Designing a minibinder against the ribosome maturation factor RimM

The binder covers a surface of RimM from Bacilli made mostly of strands and loops, where hydrophobic patches lie among charged side chains and exposed backbone. All structures and outcomes here are computed predictions that no experiment has verified.

Target sequence: MEKMYNVGKIVNTHGLIGEIRVIATTDFPEERFQVGNTVYLFEKNSKKPEKLIIRSHRKHKNFDLLMFEGLTGIHQVERMKEGVLKIKEAQLTDLEENEFYFHEIIGCTVVTTDGEELGEITEILTPGANDVWVVKGADKKEKLIPYIADVVKDINTNDKKITIEVMEGLLD

Starting binder, 65 residues: METEEERRARLAYEEQVRRNMARARRIYRLLRAAEESGEDIPELFRDLGGAQPNPDKPTKLYRPQ

This is the structural model for those sequences.
């Protein structure tokens, strides 16, 4: 099966005409949910993708409201509750320099400029101004690495290797 | 060397990084506590930031201004 990536979580229906409430899990909801675009539904407890075509998209409070071609009533979309929407890898947006998808960074091995291997990136935190990468080493201790130029010196996604310079006080 | 204005900018940047790291540690503790208890993180805490393996979300190099 082709690799697919989450873009939204369906939390409920909206109204009677087939709108659904989606919490976006993408930073590109306007592009992903553009009318005419394809998304793939995975219903709760299902591993089979269902191809859907976006018919309408609008913002409502903290939700993206979607309708799909051919589905015009609440009874046709109730089954989608608690499902996830995904896209194929070929649909991913090209990124700028020094931007990487989470899936490109998670799983990379972190080494210091001195050659010490610190561990593998397992999570990315987004607390505000800069992202913070969680690195888990063999000793099961976690280290938090800020994605800032003073610390992250090289990112090689092909080799899954990231080089950092350890700076006292910033990496406590 | 470094002007007063440049020094103020550098100190503000360093403070912002420290605050951001403290916030990240708090978010991390919340995530681990939720995993231990089996509770989901409520939707209203999405603003705390949290890492999920979401391939359609970029991480960007911080550029100080």
């Amino acid at each position: 099966m082709e690799k697919m990536y989450n873009v939204g979580k369906i939390v409920n229906t909206h109204g009677l005409i087939g709108e659904i409430r989606v919490i976006a899990t993408t930073d590109f909801p306007e592009e992903r949910f553009q009318v005419g675009n394809t998304v793939y539904l995975f219903e709760k407890n299902s591993k089979k993708p269902e191809k859907l075509i976006i018919r309408s998209h609008r913002k409502h409070k903290n939700f993206d409201l979607l309708m799909f071609e051919g589905l015009t009533g609440i009874h046709q979309v109730e089954r989608m509750k608690e499902g996830v929407l995904k896209i194929k890898e070929a649909q991913l947006t090209d990124l700028e320099e020094n931007e990487f998808y989470f899936h490109e960074i998670i799983g990379c091995t972190v080494v210091t400029t001195d050659g010490e291997e610190l561990g593998e990136i397992t999570e990315i935190l987004t607390p505000g101004a800069n992202d913070v990468w969680v690195v888990k080493g063999a000793d099961k201790k976690e280290k938090l690495i800020p994605y800032i130029a003073d610390v992250v010196k090289d990112i090689n996604t092909n080799d899954k290797k990231i080089t950092i310079e350890v700076m006292e006080g910033l990496l406590d | 060397m470094e002007t007063e204005e440049e020094r103020r900018a550098r100190l503000a940047y360093e403070e912002q990084v420290r605050r951001n790291m403290a916030r990240a540690r708090r978010i991390y503790r919340l995530l681990r506590a939720a995993e231990e208890s089996g509770e989901d993180i409520p939707e209203l805490f999405r603003d705390l930031g949290g890492a999920q393996p979401n391939p359609d979300k970029p991480t960007k190099l911080y550029r100080p201004q």

The binder's first helix lies across target Pro127, Val132 and Leu144, while an extended segment near its C-terminus runs past target Thr26, Phe102 and Tyr147. Each design makes changes to the template, the best binder so far, which is initially the starting sequence.

1. Binder Gln16 rests on target Ala129, and binder Arg25 on target Leu144. Are Q16L and R25M together predicted to enhance affinity, reduce it or leave it alone? Result: They reduce it. No reliable pose emerges, so contacts cannot explain why.

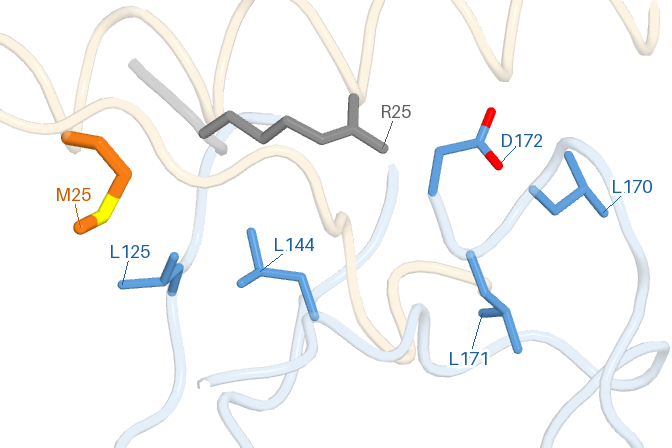
R25M overlaid on the template's pose near target Leu125 and Leu144, with the old side chain gray, the new one orange and target residues blue. Here and below, any dashes link polar atoms that lie close in one sampled model; only those that persist from model to model count as bonds in the text.

2. Binder Ala24 sits against target Pro127 and Val132, and binder Arg25 against target Leu144. Is complex formation favoured or disfavoured by A24M with R25Q? Result: Strongly disfavoured, in the prediction. The binder cannot be placed with confidence; methionine may be too long for the space alanine occupies.

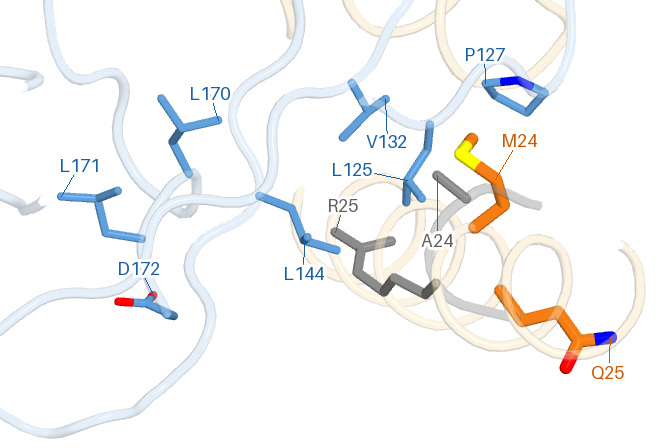
A24M and R25Q near target Pro127, Val132 and Leu144.

3. Binder Tyr62 touches target Ala129, Asn130 and Ile148. Suppose Y62W is introduced along with A24H, beside target Pro127. What happens to binding? Result: It is predicted to weaken. The pose is uncertain, but both changes add bulk, so crowding is plausible.

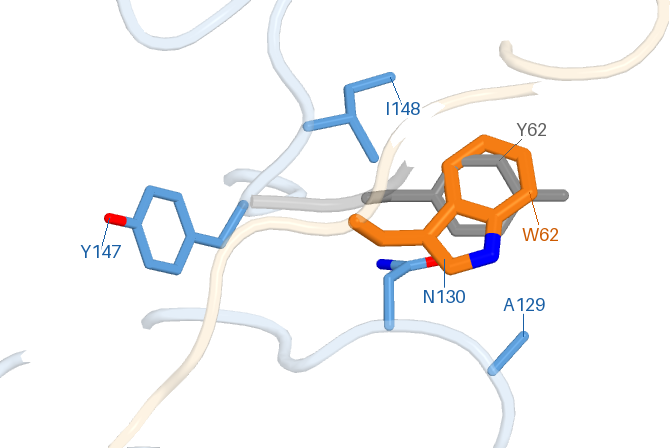
Y62W near target Ala129, Asn130 and Ile148.

4. Binder Tyr28 lies on target Val134 and hydrogen-bonds to target Glu142. Is the binder worse after Y28K plus A24E, which faces target Val132? Result: Yes, its predicted binding is far worse. No dependable pose is found. Putting charges against nonpolar surface is probably costly, since they must shed water.

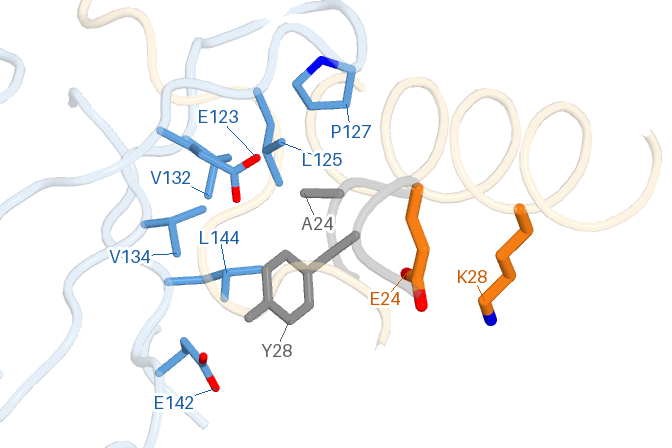
Y28K and A24E overlaid on the template's pose near target Pro127, Val134 and Glu142.

5. Binder Arg25 touches target Leu144, and binder Asn54 hydrogen-bonds to the backbone of target Thr25. How should R25E with N54A be categorised? Result: Affinity-reducing, as modelled. The new contacts are unresolved, and either the charge reversal or the missing amide could be responsible.

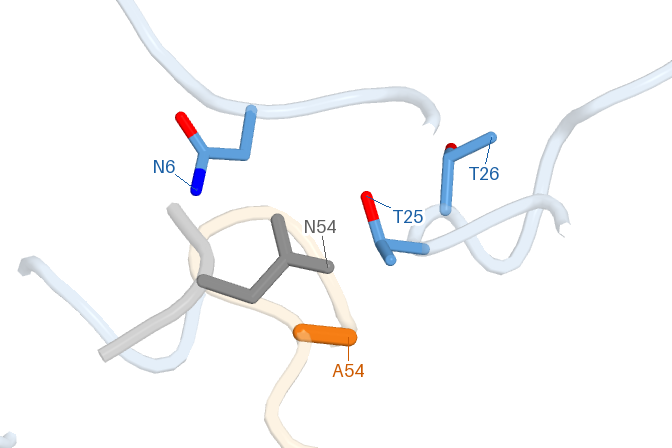
N54A near target Asn6, Thr25 and Thr26.

6. Binder Met21 nestles among target Val132, Leu144 and Pro146, while binder Gln52 grazes target Phe102. Do M21D and Q52N favour the complex? Result: They are predicted to disfavour it heavily. No clear pose appears. Aspartate in a hydrophobic patch seems a likelier cause than the shortened amide.

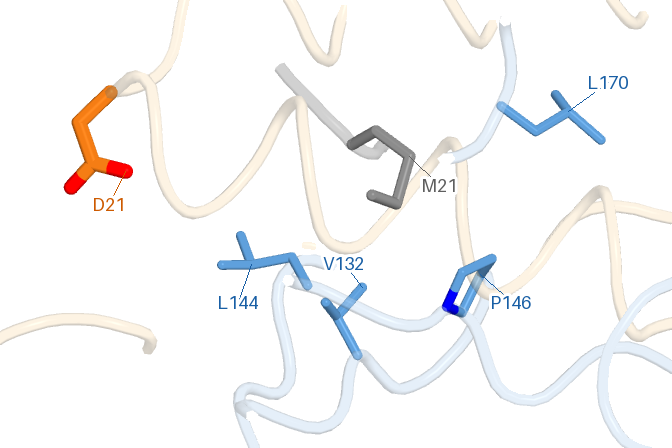
M21D overlaid on the template's pose near target Val132, Leu144 and Pro146.

7. Binder Pro58 contacts target Asp27, Phe28 and Leu95, and binder Ala24 meets target Pro127 and Val132. What would A24V with P58D do to binding? Result: Little change is predicted, and the template stays. Binder Val24 keeps alanine's partners, suggesting room for a small nonpolar group. The pose shifts, and binder Asp58 hydrogen-bonds to target Thr26 and forms a salt bridge with target Arg32, as binder Asp56 does in the template. This site appears to attract an aspartate.

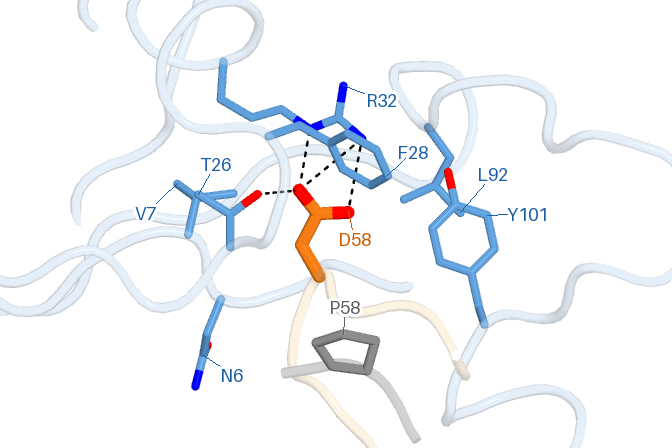
P58D, with the old binder overlaid on the new pose, near target Val7, Thr26 and Arg32.

8. Binder Ala24 and Ile27 both touch target Pro127. Do A24E and I27V make a worse binder than the template? Result: Yes, far worse by prediction. Placement is again unreliable. Glutamate facing nonpolar surface, shared with design 4, is the main suspect.

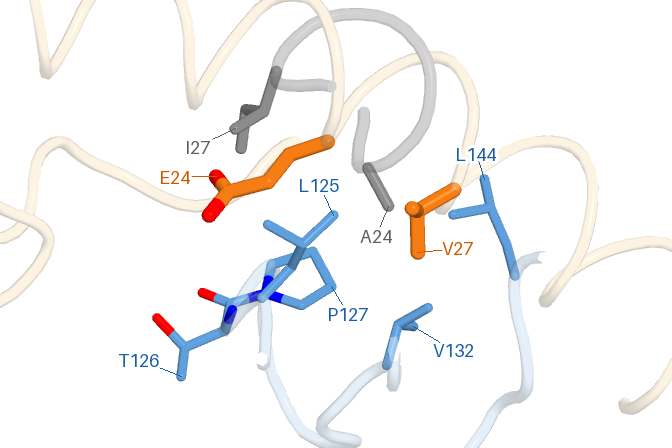
A24E and I27V near target Leu125, Pro127 and Val132.

9. Binder Met21 covers target Val132, Leu144 and Pro146, and binder Tyr28 covers target Val134 and Glu142. Is M21A with Y28Q affinity-enhancing, reducing or neutral? Result: Sharply reducing, as computed. There is no trustworthy pose, perhaps because both changes strip hydrophobic surface from the helix.

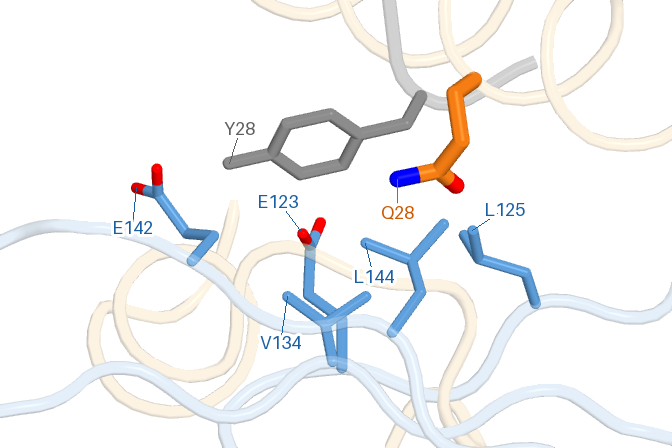
Y28Q overlaid on the template's pose near target Val134 and Glu142.

10. Binder Asn20 hydrogen-bonds to the backbone of target Gly128, Ala129 and Asn130, and binder Arg25 leans on target Leu144. Is association favoured by N20K with R25H? Result: It is predicted to be strongly disfavoured. The pose is undetermined; lysine may be too long to sit so close to this loop.

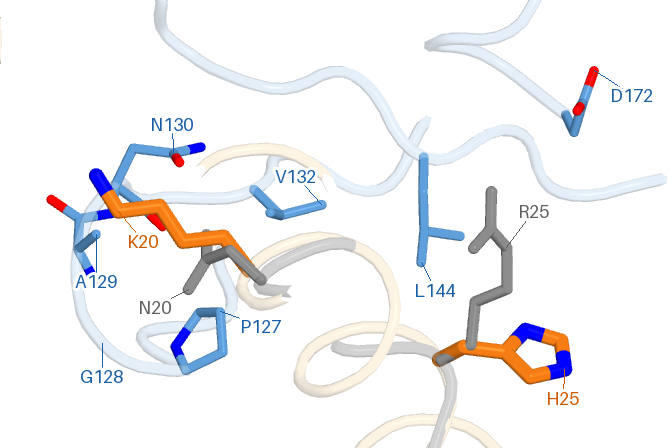
N20K and R25H overlaid on the template's pose near target Gly128, Asn130 and Leu144.

11. Binder Pro55 rests against target Tyr5 and His103. Suppose P55D accompanies M21E, on the patch around target Val132. How does binding respond? Result: It is expected to weaken greatly. No convincing pose forms. As in design 6, an acid probably suits that patch poorly, though losing proline may also matter.

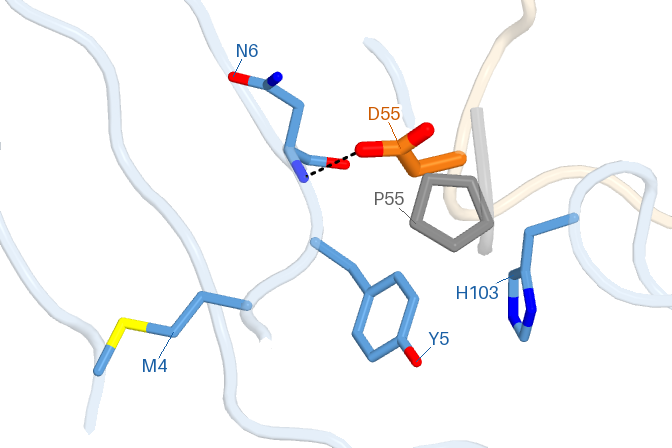
P55D near target Tyr5 and His103.

12. Binder Leu61 touches target Asn98, Tyr147, Ile148 and Ala149. Is the binder worse with L61I plus A24M, next to target Pro127? Result: Yes, modelled binding is much worse. The contacts are uncertain. A24M also appears in design 2, so isoleucine's different branching need not be at fault.

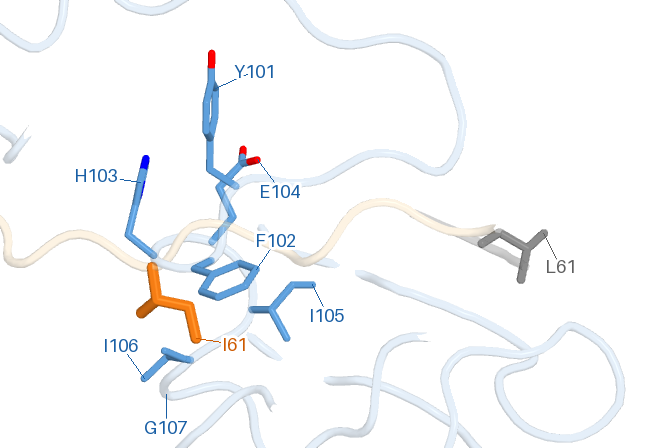
L61I overlaid on the template's pose, with target Tyr101, Phe102 and Ile105 drawn.

13. Binder Asp56 bonds with target Thr26, Asp27 and Arg32, and binder Pro58 contacts target Asp27, Phe28 and Leu95. How should D56S with P58K be classed? Result: Affinity-enhancing in the prediction, and this becomes the template. Binder Ser56 only brushes target Tyr101, but binder Lys58 lies along target Glu99, Phe100 and Tyr101. Its long, positively tipped chain may suit this aromatic and acidic stretch enough to offset the lost salt bridge, although neither change is tested alone.

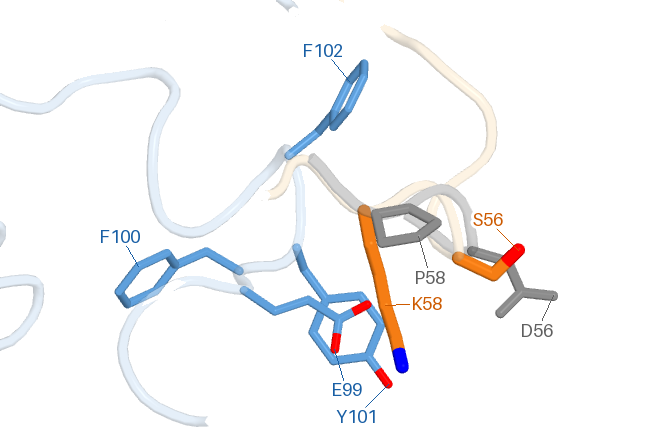
P58K and D56S, with the old binder overlaid on the new pose, near target Glu99, Phe100 and Tyr101.

14. Binder Lys57 lies against target Phe102, and binder Arg63 hydrogen-bonds to target Gln34. Do K57E and R63Y favour or disfavour the complex? Result: They disfavour it, as modelled. Binder Glu57 keeps a backbone bond to target Phe102 but loses the packing, and binder Tyr63 bonds to target Asn98 instead. Bonds from the second helix to target Thr126 also disappear, which may contribute.

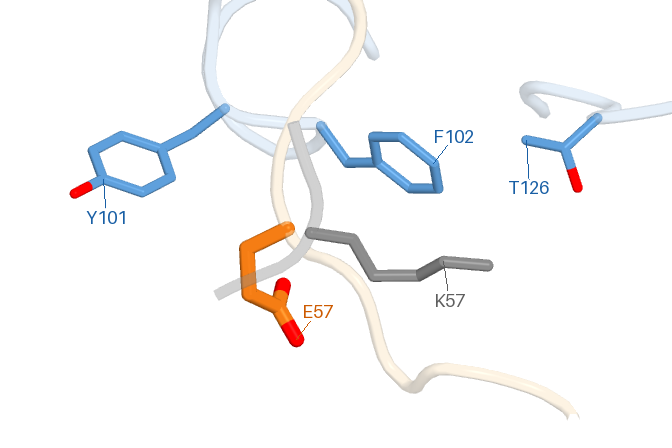
K57E near target Tyr101, Phe102 and Thr126.

15. Binder Asn20 hydrogen-bonds to target Asn130, and binder Leu61 fits against target Tyr147 and Ile148. What would N20W with L61F do? Result: Predicted binding weakens greatly. No reliable pose remains, possibly because one or both rings overfill their sites.

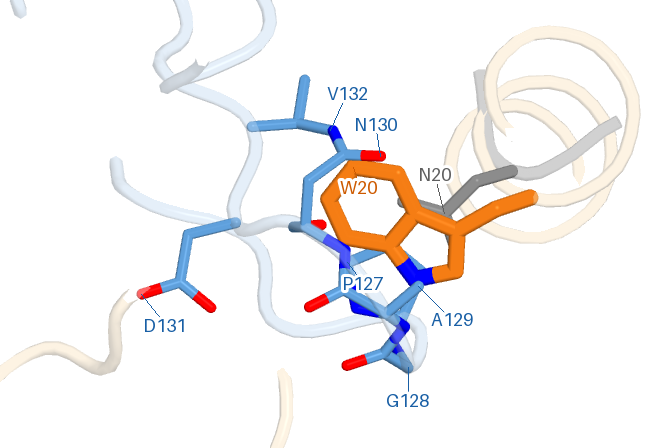
N20W overlaid on the template's pose near target Pro127, Ala129 and Asn130.

16. Binder Ser56 skims target Tyr101, while binder Tyr62 contacts target Ala129, Asn130 and Ile148. Is the binder worse after S56D and Y62F? Result: No, it is predicted to bind better and becomes the template. Binder Asp56 regains its hydrogen bond to target Thr26 and salt bridge to target Arg32, now with binder Lys58 present. Binder Phe62 keeps tyrosine's contacts, so the hydroxyl looks dispensable. The restored bonds plausibly explain the gain, but either change could contribute.

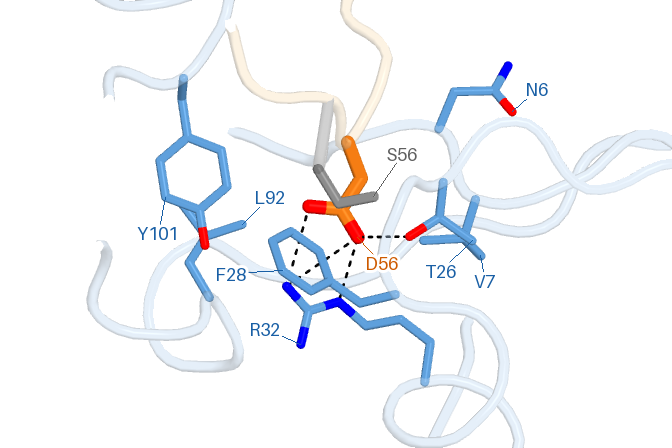
S56D, with the old binder overlaid on the new pose, near target Asn6, Thr26 and Arg32.

17. Binder Asp56 and Lys57 now form salt bridges with target Arg32 and Asp27, respectively. Is D56V with K57G affinity-enhancing, reducing or neutral? Result: Reducing, by prediction. Binder Val56 hardly reaches target Tyr101, and binder Gly57 keeps only a backbone bond to target Phe102. Losing both charge pairs and their surrounding packing is the likely cost.

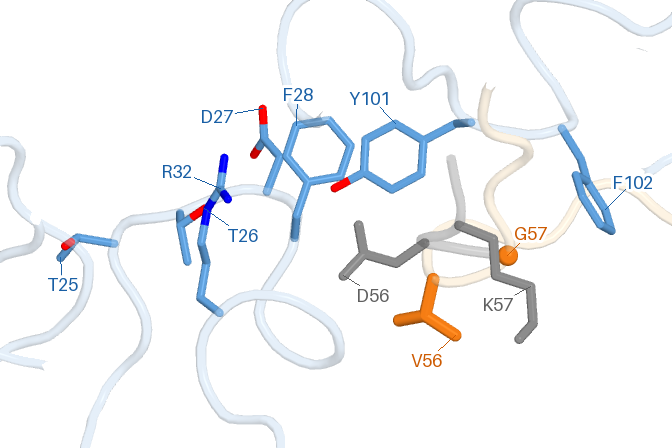
D56V and K57G near target Asp27, Arg32 and Phe102.

18. Binder Ala24 touches target Pro127 and Val132, whereas binder Gly50 has no lasting partner. Is complex formation favoured by A24M with G50Y? Result: It is computed to be strongly disfavoured. Binder Tyr50 finds no steady partner either, binder Met24 loses target Val132, and binder Asn20 loses target Pro127 and Ala129. Methionine may be levering the helix away from the loop.

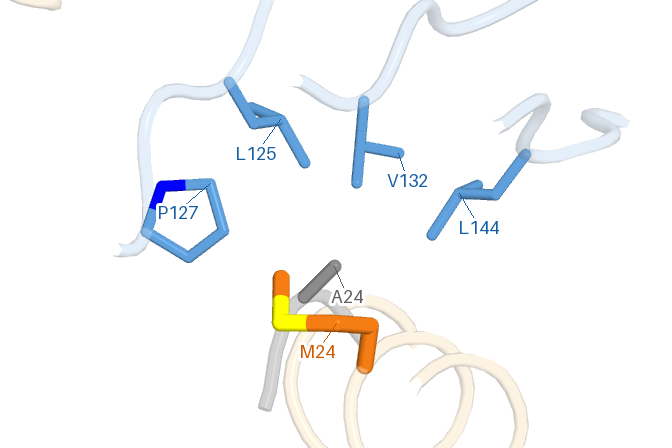
A24M near target Pro127 and Val132.

19. Binder Asn20 touches target Pro127 and hydrogen-bonds to target Ala129 and Asn130, while binder Gly50 remains unengaged. Suppose N20S and G50S are introduced. What happens to binding? Result: It is predicted to improve, and both changes are kept. Binder Ser20 retains the bonds to target Asn130, binder Ser50 grazes target Glu123, and binder Gln52 gains contact with target Asn6. A small hydroxyl side chain may fit the loop comfortably, but the contacts do not clearly explain the gain.

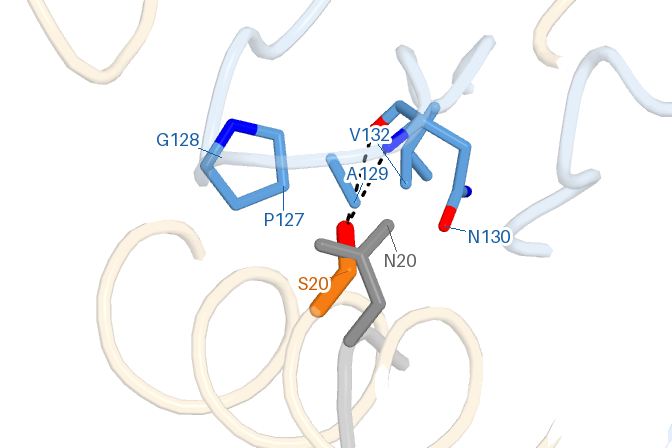
N20S near target Pro127, Ala129 and Asn130.

Design 19 is the best overall. It carries N20S, G50S, P58K and Y62F, has a confidently modelled interface and is predicted to bind far better than the start.

Final binder: METEEERRARLAYEEQVRRSMARARRIYRLLRAAEESGEDIPELFRDLGSAQPNPDKKTKLFRPQ

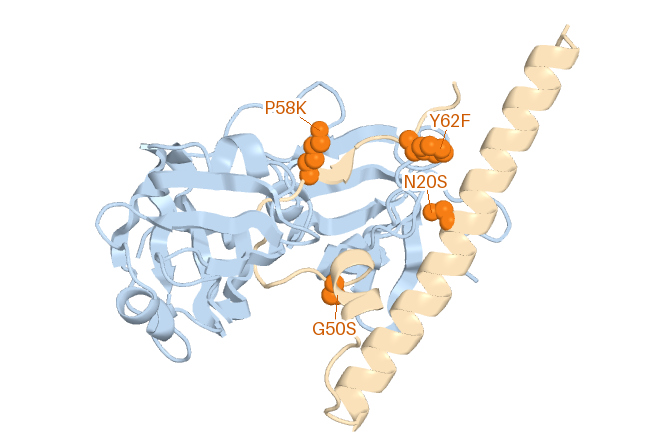
The final complex, with the target pale blue, the binder pale orange and side chains that differ from the start as orange spheres.

Along the binder's first helix, the predictions favour a small polar residue at 20 to bond with target Asn130, a sizeable hydrophobic one at 21 for target Val132, Leu144 and Pro146, and a small nonpolar one at 24 against target Pro127. Binder Arg25 and Tyr28 seem worth keeping, since every design replacing either fares worse.

In the extended segment, they favour aspartate at 56 for target Thr26 and Arg32, and lysines at 57 and 58 for target Asp27 and Glu99. Binder Thr59, never varied, joins Leu61 and an aromatic ring at 62 in combining backbone hydrogen bonds with packing around target Tyr147 and Ile148. The predictions argue against long or bulky side chains at 20 and 24, acids at 21 and 24, and stripping hydrophobic surface from the helix. Because the changes come in pairs, each single-position preference remains an inference.